The target is a TNase-like domain-containing protein from Candidatus Woesearchaeota archaeon.

Target sequence: MKAYYLLPLIILISSCSIYFEPEFNLTNEVRIYQVIDGDTFIASGGEYVRIIGIDAPEKKQEGYHEATDFLREFEGKTVILEEENKNRDKFGRLLRHAYVDNQSLAVALLENKHAVIYSSYNGTYYEEFLAAAK

Starting binder: DPLKEIKKLQKDVEGLDDRAKKLFNPSANLFEKFIRKYNKKGEPDEAFYKFLKNHFMINYKFYEENADEDPESKELAKAYKKLLKILKKYQ

Co-folded model of the target and the binder:
Amino acid sequence: MKAYYLLPLIILISSCSIYFEPEFNLTNEVRIYQVIDGDTFIASGGEYVRIIGIDAPEKKQEGYHEATDFLREFEGKTVILEEENKNRDKFGRLLRHAYVDNQSLAVALLENKHAVIYSSYNGTYYEEFLAAAK
Amino acid sequence: DPLKEIKKLQKDVEGLDDRAKKLFNPSANLFEKFIRKYNKKGEPDEAFYKFLKNHFMINYKFYEENADEDPESKELAKAYKKLLKILKKYQ
Repeated sequence: MKAYYLLPLIILISSCSIYFEPEFNLTNEVRIYQVIDGDTFIASGGEYVRIIGIDAPEKKQEGYHEATDFLREFEGKTVILEEENKNRDKFGRLLRHAYVDNQSLAVALLENKHAVIYSSYNGTYYEEFLAAAK
Repeated sequence: DPLKEIKKLQKDVEGLDDRAKKLFNPSANLFEKFIRKYNKKGEPDEAFYKFLKNHFMINYKFYEENADEDPESKELAKAYKKLLKILKKYQ
């Protein structure tokens, strides 16, 4: 009868200079954590996101609640973010195109008259936004 | 009382630009929600705690980076720093 002795496996853990990124690192796939208004939400990583190319009503403007409630229907959903030019605005919000189930949120808001095209936007999707706003 | 401290911070930023309030007030309201949940359950929601820590740290770092050049950023950096101090009590 053979007796087996289990030798303890000593694992040498070498300290390497692994650059540990903070848990708030950006990815292009996040969840909509909380809607602020028709063009701004907080992503699951903690970042404010501003949807590129549209302008939704501000608080106390006509249509604010309707645009905000429309976007709130997407809370908790996975959103794909796409950068176009500038990463952040002067308030630290990420500037992104936002898609849920391959649907542009900007297009959906424009089609439902919850936003207008941002006055100086002339980027990649301008013609698509112009068609949606009709 | 942490809820009173948060309300004071909201009052302190009330004199700032409307856009600054638009972004700070949701942060404060989320923290109040966290604290009320903690008070009801007797323990912190760990996922919610981590989310708030990230959210406050992101905003604190952004406004601190601009604080020397922009008085509103200086006040907002102070406000988010205080939110982080209060949040640490729930660690």

Every structure and outcome described here is a computational prediction, not a measurement.

## Variant 1: positions 59 and 64

The binder takes two substitutions in helix 3, N to Q at position 59 and E to D at position 64, and computed binding goes up. Q59 is a longer amide that rests against the target's Y48, as N59 does. Neither residue at position 64 holds a steady target contact. The contacts do not explain the gain, but both substitutions carry forward in the running best.

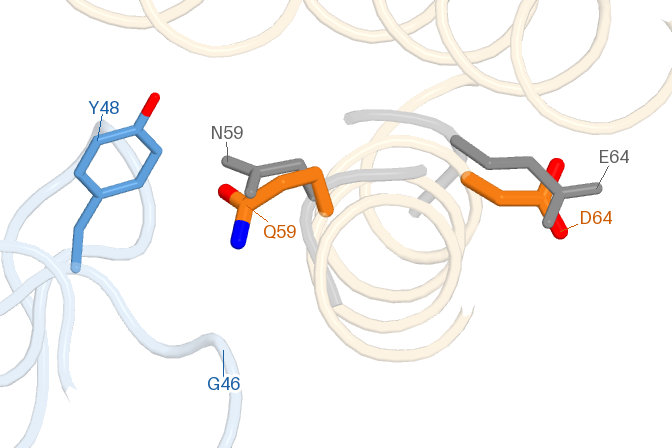
N to Q at position 59 and E to D at position 64, with target G46 and Y48; old side chains are gray, new ones orange and target residues blue. Only one of the repeated predictions is pictured each time, with dashes for its possible hydrogen bonds; the text counts only contacts that most of the models share.

## Variant 2: position 57

With M to Q at position 57, predicted binding is essentially unchanged. Neither side chain engages the target steadily from this spot in helix 3, which probably explains why polarity matters little. The running best keeps M57.

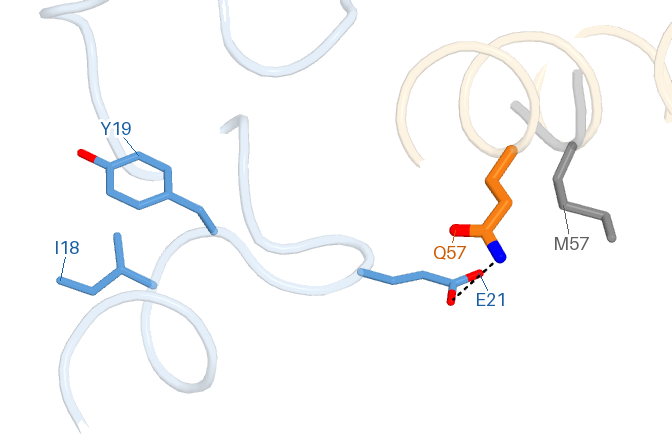
M to Q at position 57, with target I18, Y19 and E21.

## Variant 3: positions 51 and 57

Combining F to L at position 51 with M to G at position 57 leaves computed binding about level. In helix 3, F51 covers the target's Y33, I42, S44 and G46. The smaller L51 reaches only Y33 and S44, and G57 makes no lasting contact. A nonpolar side chain with less reach seems adequate here, though neither substitution is kept.

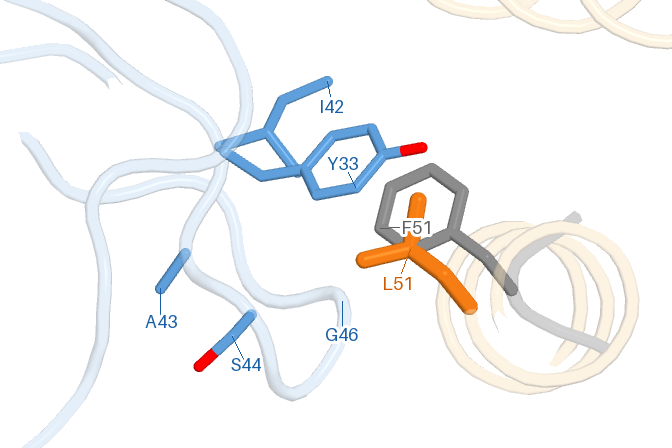
F to L at position 51, with target Y33, I42, S44 and G46.

## Variant 4: position 62

Substituting F to P at position 62 makes predicted binding weaker. From helix 3, F62 lies against the target loop containing R88, K90, F91 and G92. Proline gives up those contacts, the binder shifts, and its Y63 loses a hydrogen bond to the backbone of target F91. Both the missing ring and proline's disruption of helices may contribute. F62 stays.

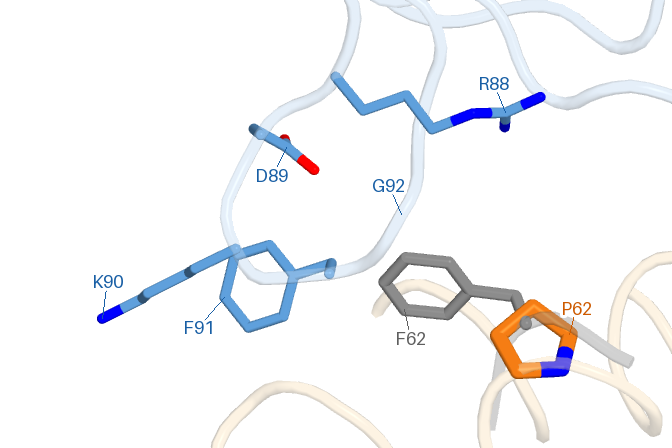
F to P at position 62, with the target loop from R88 to G92.

## Variant 5: positions 27 and 55

A variant with S to E at position 27 and H to K at position 55 is predicted to bind far worse. In helix 2, E27 retains the serine's hydrogen bond to target Y48. In helix 3, K55 retains the histidine's contacts with target I42 and Y48 and its hydrogen bond to the G46 backbone. No lost contact accounts for the drop. Long, charged side chains may be costly to bury here, but the pair cannot be separated, and both are discarded.

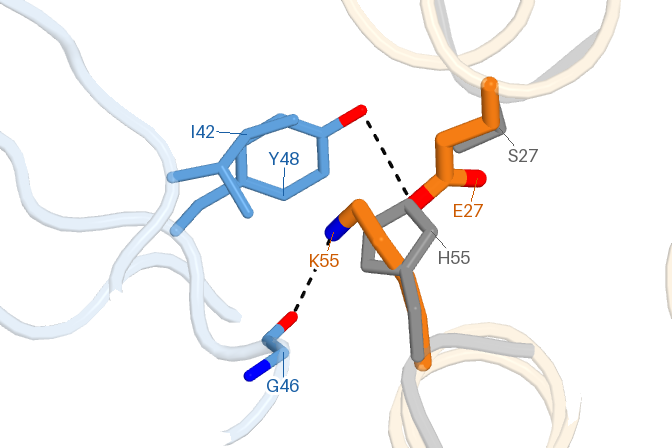
S to E at position 27 and H to K at position 55, with target I42, G46 and Y48.

## Variant 6: position 51

After F to H at position 51, computed binding goes down sharply. Of the target patch beneath F51, histidine touches only Y33, and the binder's L30, F62 and Y63 also lose contacts. Since leucine is tolerated in variant 3 despite its reduced reach, the likely problem is a polar ring on a surface that favors nonpolar cover. F51 remains.

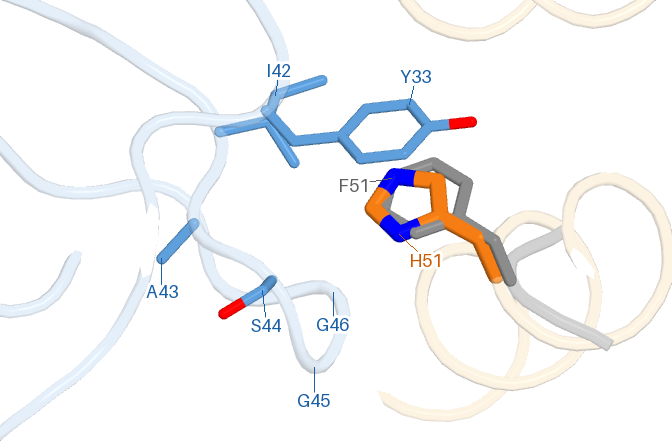
F to H at position 51, with target Y33, I42, S44 and G46.

## Variant 7: positions 17, 54 and 62

This variant has D to G at position 17, N to V at position 54 and F to W at position 62, and its predicted binding is much weaker. In the running best, the binder's loop residue D17 and its F62 both touch target F91, while N54 in helix 3 meets target I18. The variant cannot be placed reliably on the target, so its contacts are unknown and no single substitution can be blamed. None is retained.

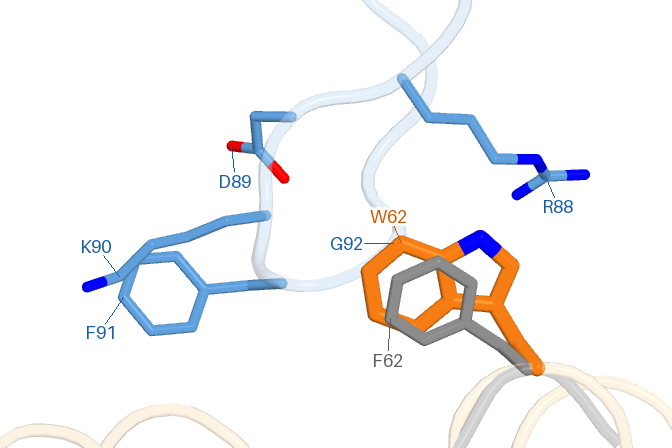
F to W at position 62, overlaid on the earlier design's pose, with target R88 to G92.

## Variant 8: position 54

On its own, N to Y at position 54 sends computed binding steeply down. The tyrosine touches target G45 in place of the asparagine's partner, target I18, and the binder settles in a different position. The bulky ring may not fit the original arrangement. The running best keeps N54.

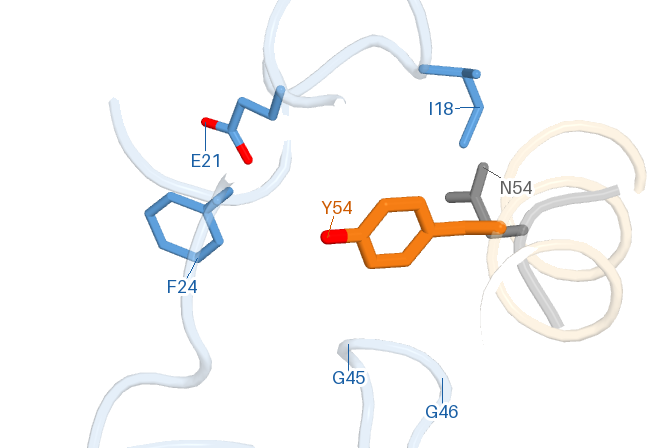
N to Y at position 54, with target I18, E21, F24, G45 and G46.

## Variant 9: position 19

With R to E at position 19, the binder is predicted to bind better. In helix 2, R19 forms a salt bridge with target E58 but sits close to the positive target R93. Glutamate reverses this, pairing with and lying against R93 while approaching the negative E58. Both side chains touch target F91. The pairing with R93 appears to be the more valuable one, and E19 joins the running best.

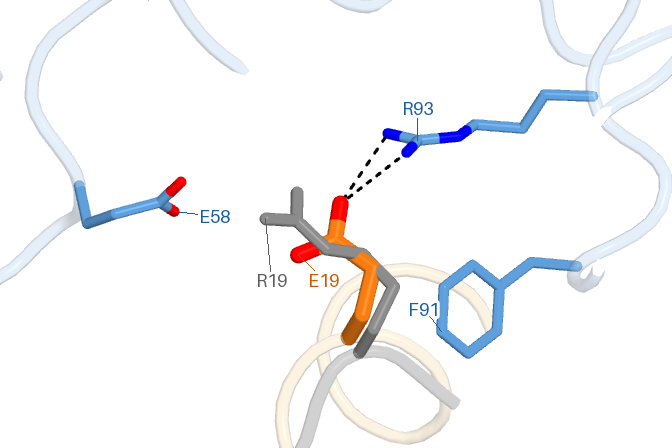
R to E at position 19, with target E58, F91 and R93.

## Variant 10: positions 23, 51 and 58

Predicted binding is far weaker with L to F at position 23, F to Y at position 51 and I to E at position 58. In the running best, L23 in helix 2 nestles against target Y48, F91 and R93, F51 covers the Y33 patch, and I58 in helix 3 meets target G46 and E47. Added bulk or an acid near E47 could be harmful, but no trustworthy binding arrangement emerges to test either idea. All three are dropped.

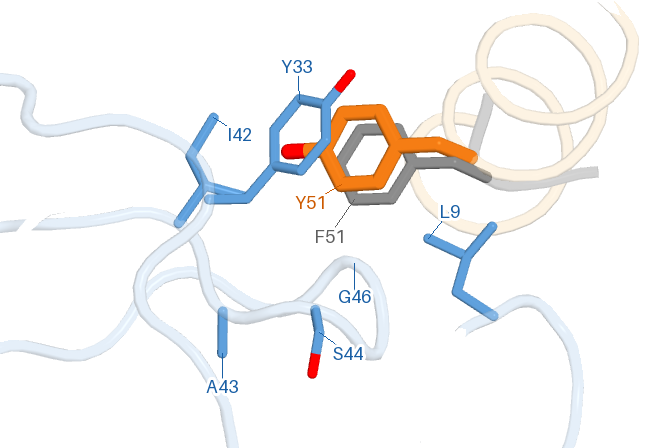
F to Y at position 51, with target Y33, I42, A43, S44 and G46.

## Variant 11: positions 22 and 48

Pairing K to P at position 22 with F to H at position 48 gives a variant predicted to bind worse. Proline removes the salt bridges from K22 to target D37 and E58, and may distort helix 2. Binder position 48, in helix 3, only grazes target Y33 with either ring. Position 22 is the likelier cause, though it is not isolated, and neither substitution is kept.

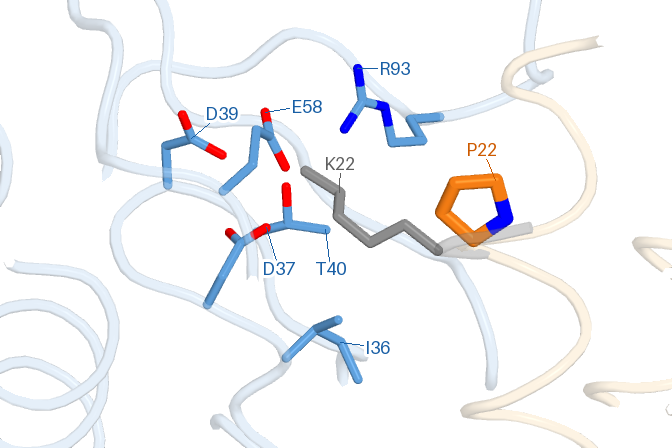
K to P at position 22, with target D37, E58 and R93.

## Variant 12: positions 19, 22 and 59

The substitutions are E to S at position 19, K to R at position 22 and Q to T at position 59, and computed binding goes down a long way. Serine cannot reproduce the salt bridge from E19 to target R93, arginine reshapes the charge facing target D37, and threonine has less reach toward target Y48. These remain possible causes only, because the modelled complex is too uncertain to read. The running best stands.

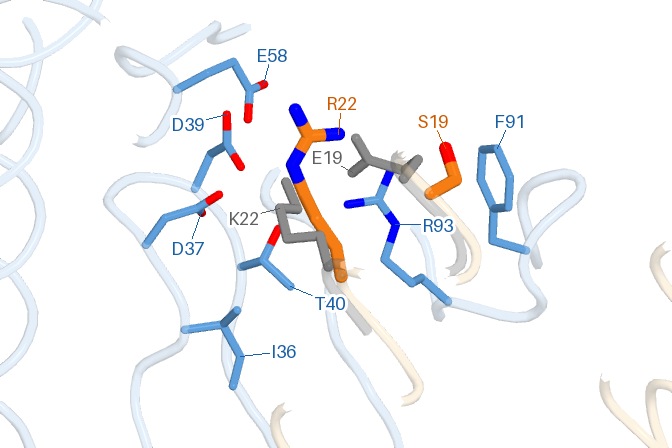
E to S at position 19 and K to R at position 22, overlaid on the earlier design's pose, with target D37, E58, F91 and R93.

## Variant 13: positions 19 and 54

With E to R at position 19 and N to R at position 54, predicted binding is weaker. R19 regains its salt bridge with target E58 but again faces the like charge of R93. R54 leans on target G45, which N54 only brushes. Undoing variant 9 could explain the loss, leaving the effect of R54 unclear. Both are set aside.

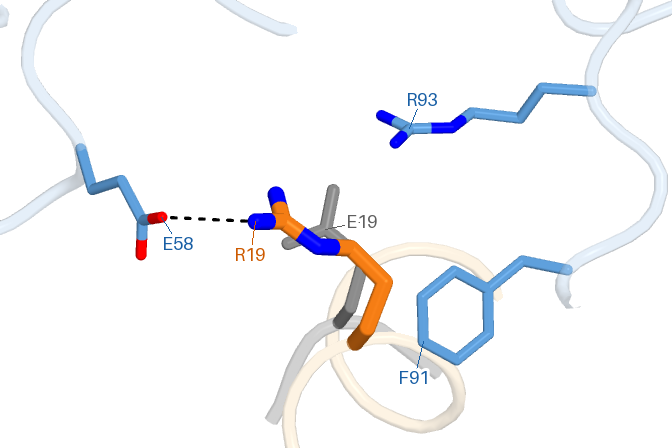
E to R at position 19, with target E58, F91 and R93.

## Variant 14: positions 48 and 58

Computed binding goes down with F to L at position 48 and I to P at position 58. L48, like F48, hardly reaches target Y33. P58 still touches target E47 but loses the isoleucine's contact with G46, and it may strain helix 3. That makes proline the more plausible cause, and neither substitution carries forward.

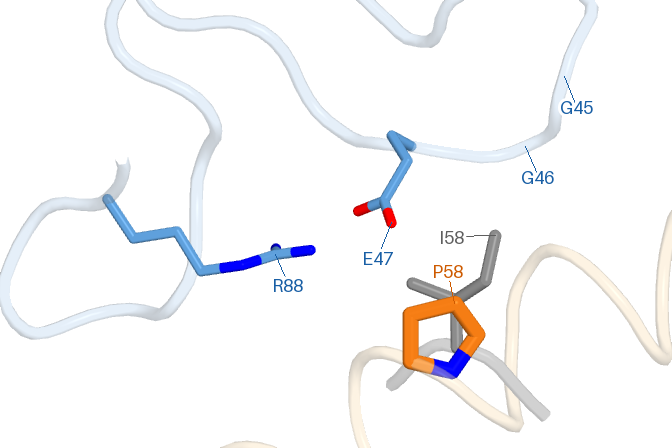
I to P at position 58, with target G45, G46, E47 and R88.

## Variant 15: position 55

Substituting H to N at position 55 leaves predicted binding much the same. Asparagine preserves the hydrogen bond to the backbone of target G46 and the contact with Y48, while losing I42. Elsewhere, the binder's Q59 and Y63 gain contacts with target F91. A compact hydrogen-bond donor seems sufficient, but the running best retains H55.

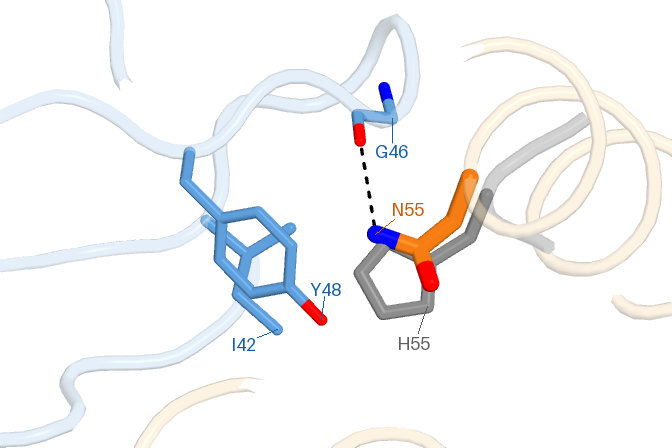
H to N at position 55, with target I42, G46 and Y48.

## Variant 16: positions 19, 20 and 51

Together, E to Y at position 19, A to G at position 20 and F to Y at position 51 are predicted to make the design bind much worse. Y19 touches target F91 but forfeits the salt bridge to R93. G20, in helix 2, loses the alanine's contact with F91, and the binder's K22 no longer pairs with target D37. Y51 keeps the phenylalanine's contacts and adds a hydrogen bond to the backbone of target A43. An extra bond thus guarantees nothing, although Y51 is never tested alone. None is kept.

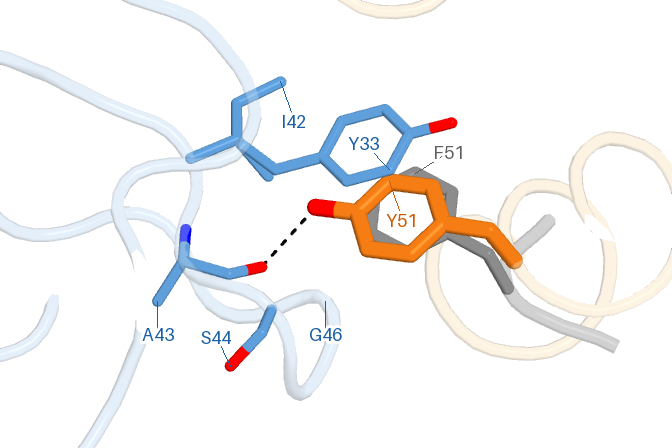
F to Y at position 51, with target Y33, I42, A43, S44 and G46.

## Variant 17: positions 1, 26 and 63

With D to G at position 1, P to V at position 26 and Y to F at position 63, predicted binding is stronger. Position 1, in the terminal loop, has no steady target contact either way. V26 extends the proline's contact with target I36 to Y48 and may make helix 2 more regular. In helix 3, F63 trades the tyrosine's hydrogen bond to the backbone of target F91 for nonpolar contact with that residue. Better nonpolar cover is a plausible explanation, though credit cannot be divided. All three enter the running best.

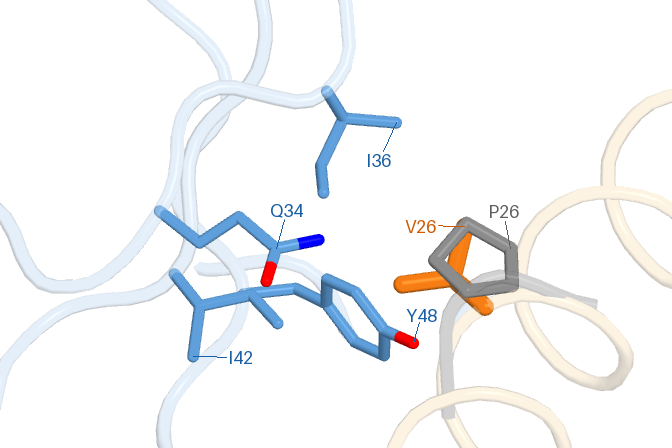
P to V at position 26, with target Q34, I36, I42 and Y48.

## The resulting design

Variant 17 is the best overall, combining the substitutions from variants 1, 9 and 17. It is predicted to bind far better than the starting binder, with a confidently modelled interface.

Final binder: GPLKEIKKLQKDVEGLDDEAKKLFNVSANLFEKFIRKYNKKGEPDEAFYKFLKNHFMIQYKFFDENADEDPESKELAKAYKKLLKILKKYQ

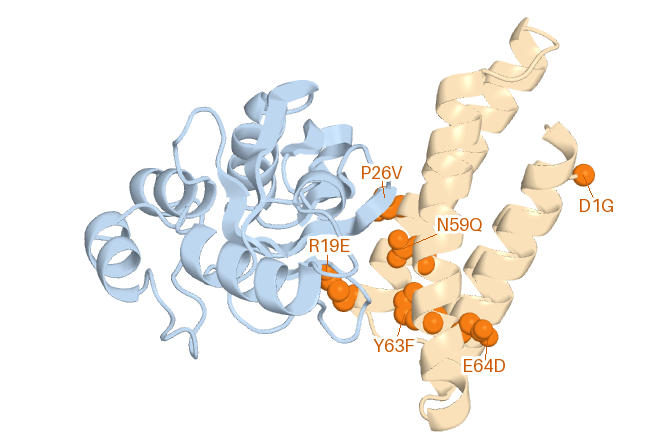
The final complex, with the target pale blue, the binder pale orange and side chains that differ from the start as orange spheres.

## What the target wants

The predictions favor a binder whose helices 2 and 3 cover the target's strands around Y48 and its loop around F91. On the strands, binder L23, V26 and I58 supply nonpolar contact, while S27 and Q59 meet target Y48 with neutral polar side chains. Position 51 favors phenylalanine or leucine over the target's Y33 patch, and position 55 a compact donor, histidine or asparagine, for the target's G46 backbone. Against the loop, the favored design places aromatic rings at 62 and 63, alongside D17 and A20.

For charge, the predictions favor glutamate at binder position 19 facing target R93, and retain lysine at 22 facing target D37. Position 57 appears permissive.

They disfavor histidine at 51, tyrosine at 54, arginine at 19 and proline at 62. Proline at 22 or 58, tyrosine at 51 and the combination of E27 with K55 also warrant caution, although that evidence comes only from variants with several substitutions.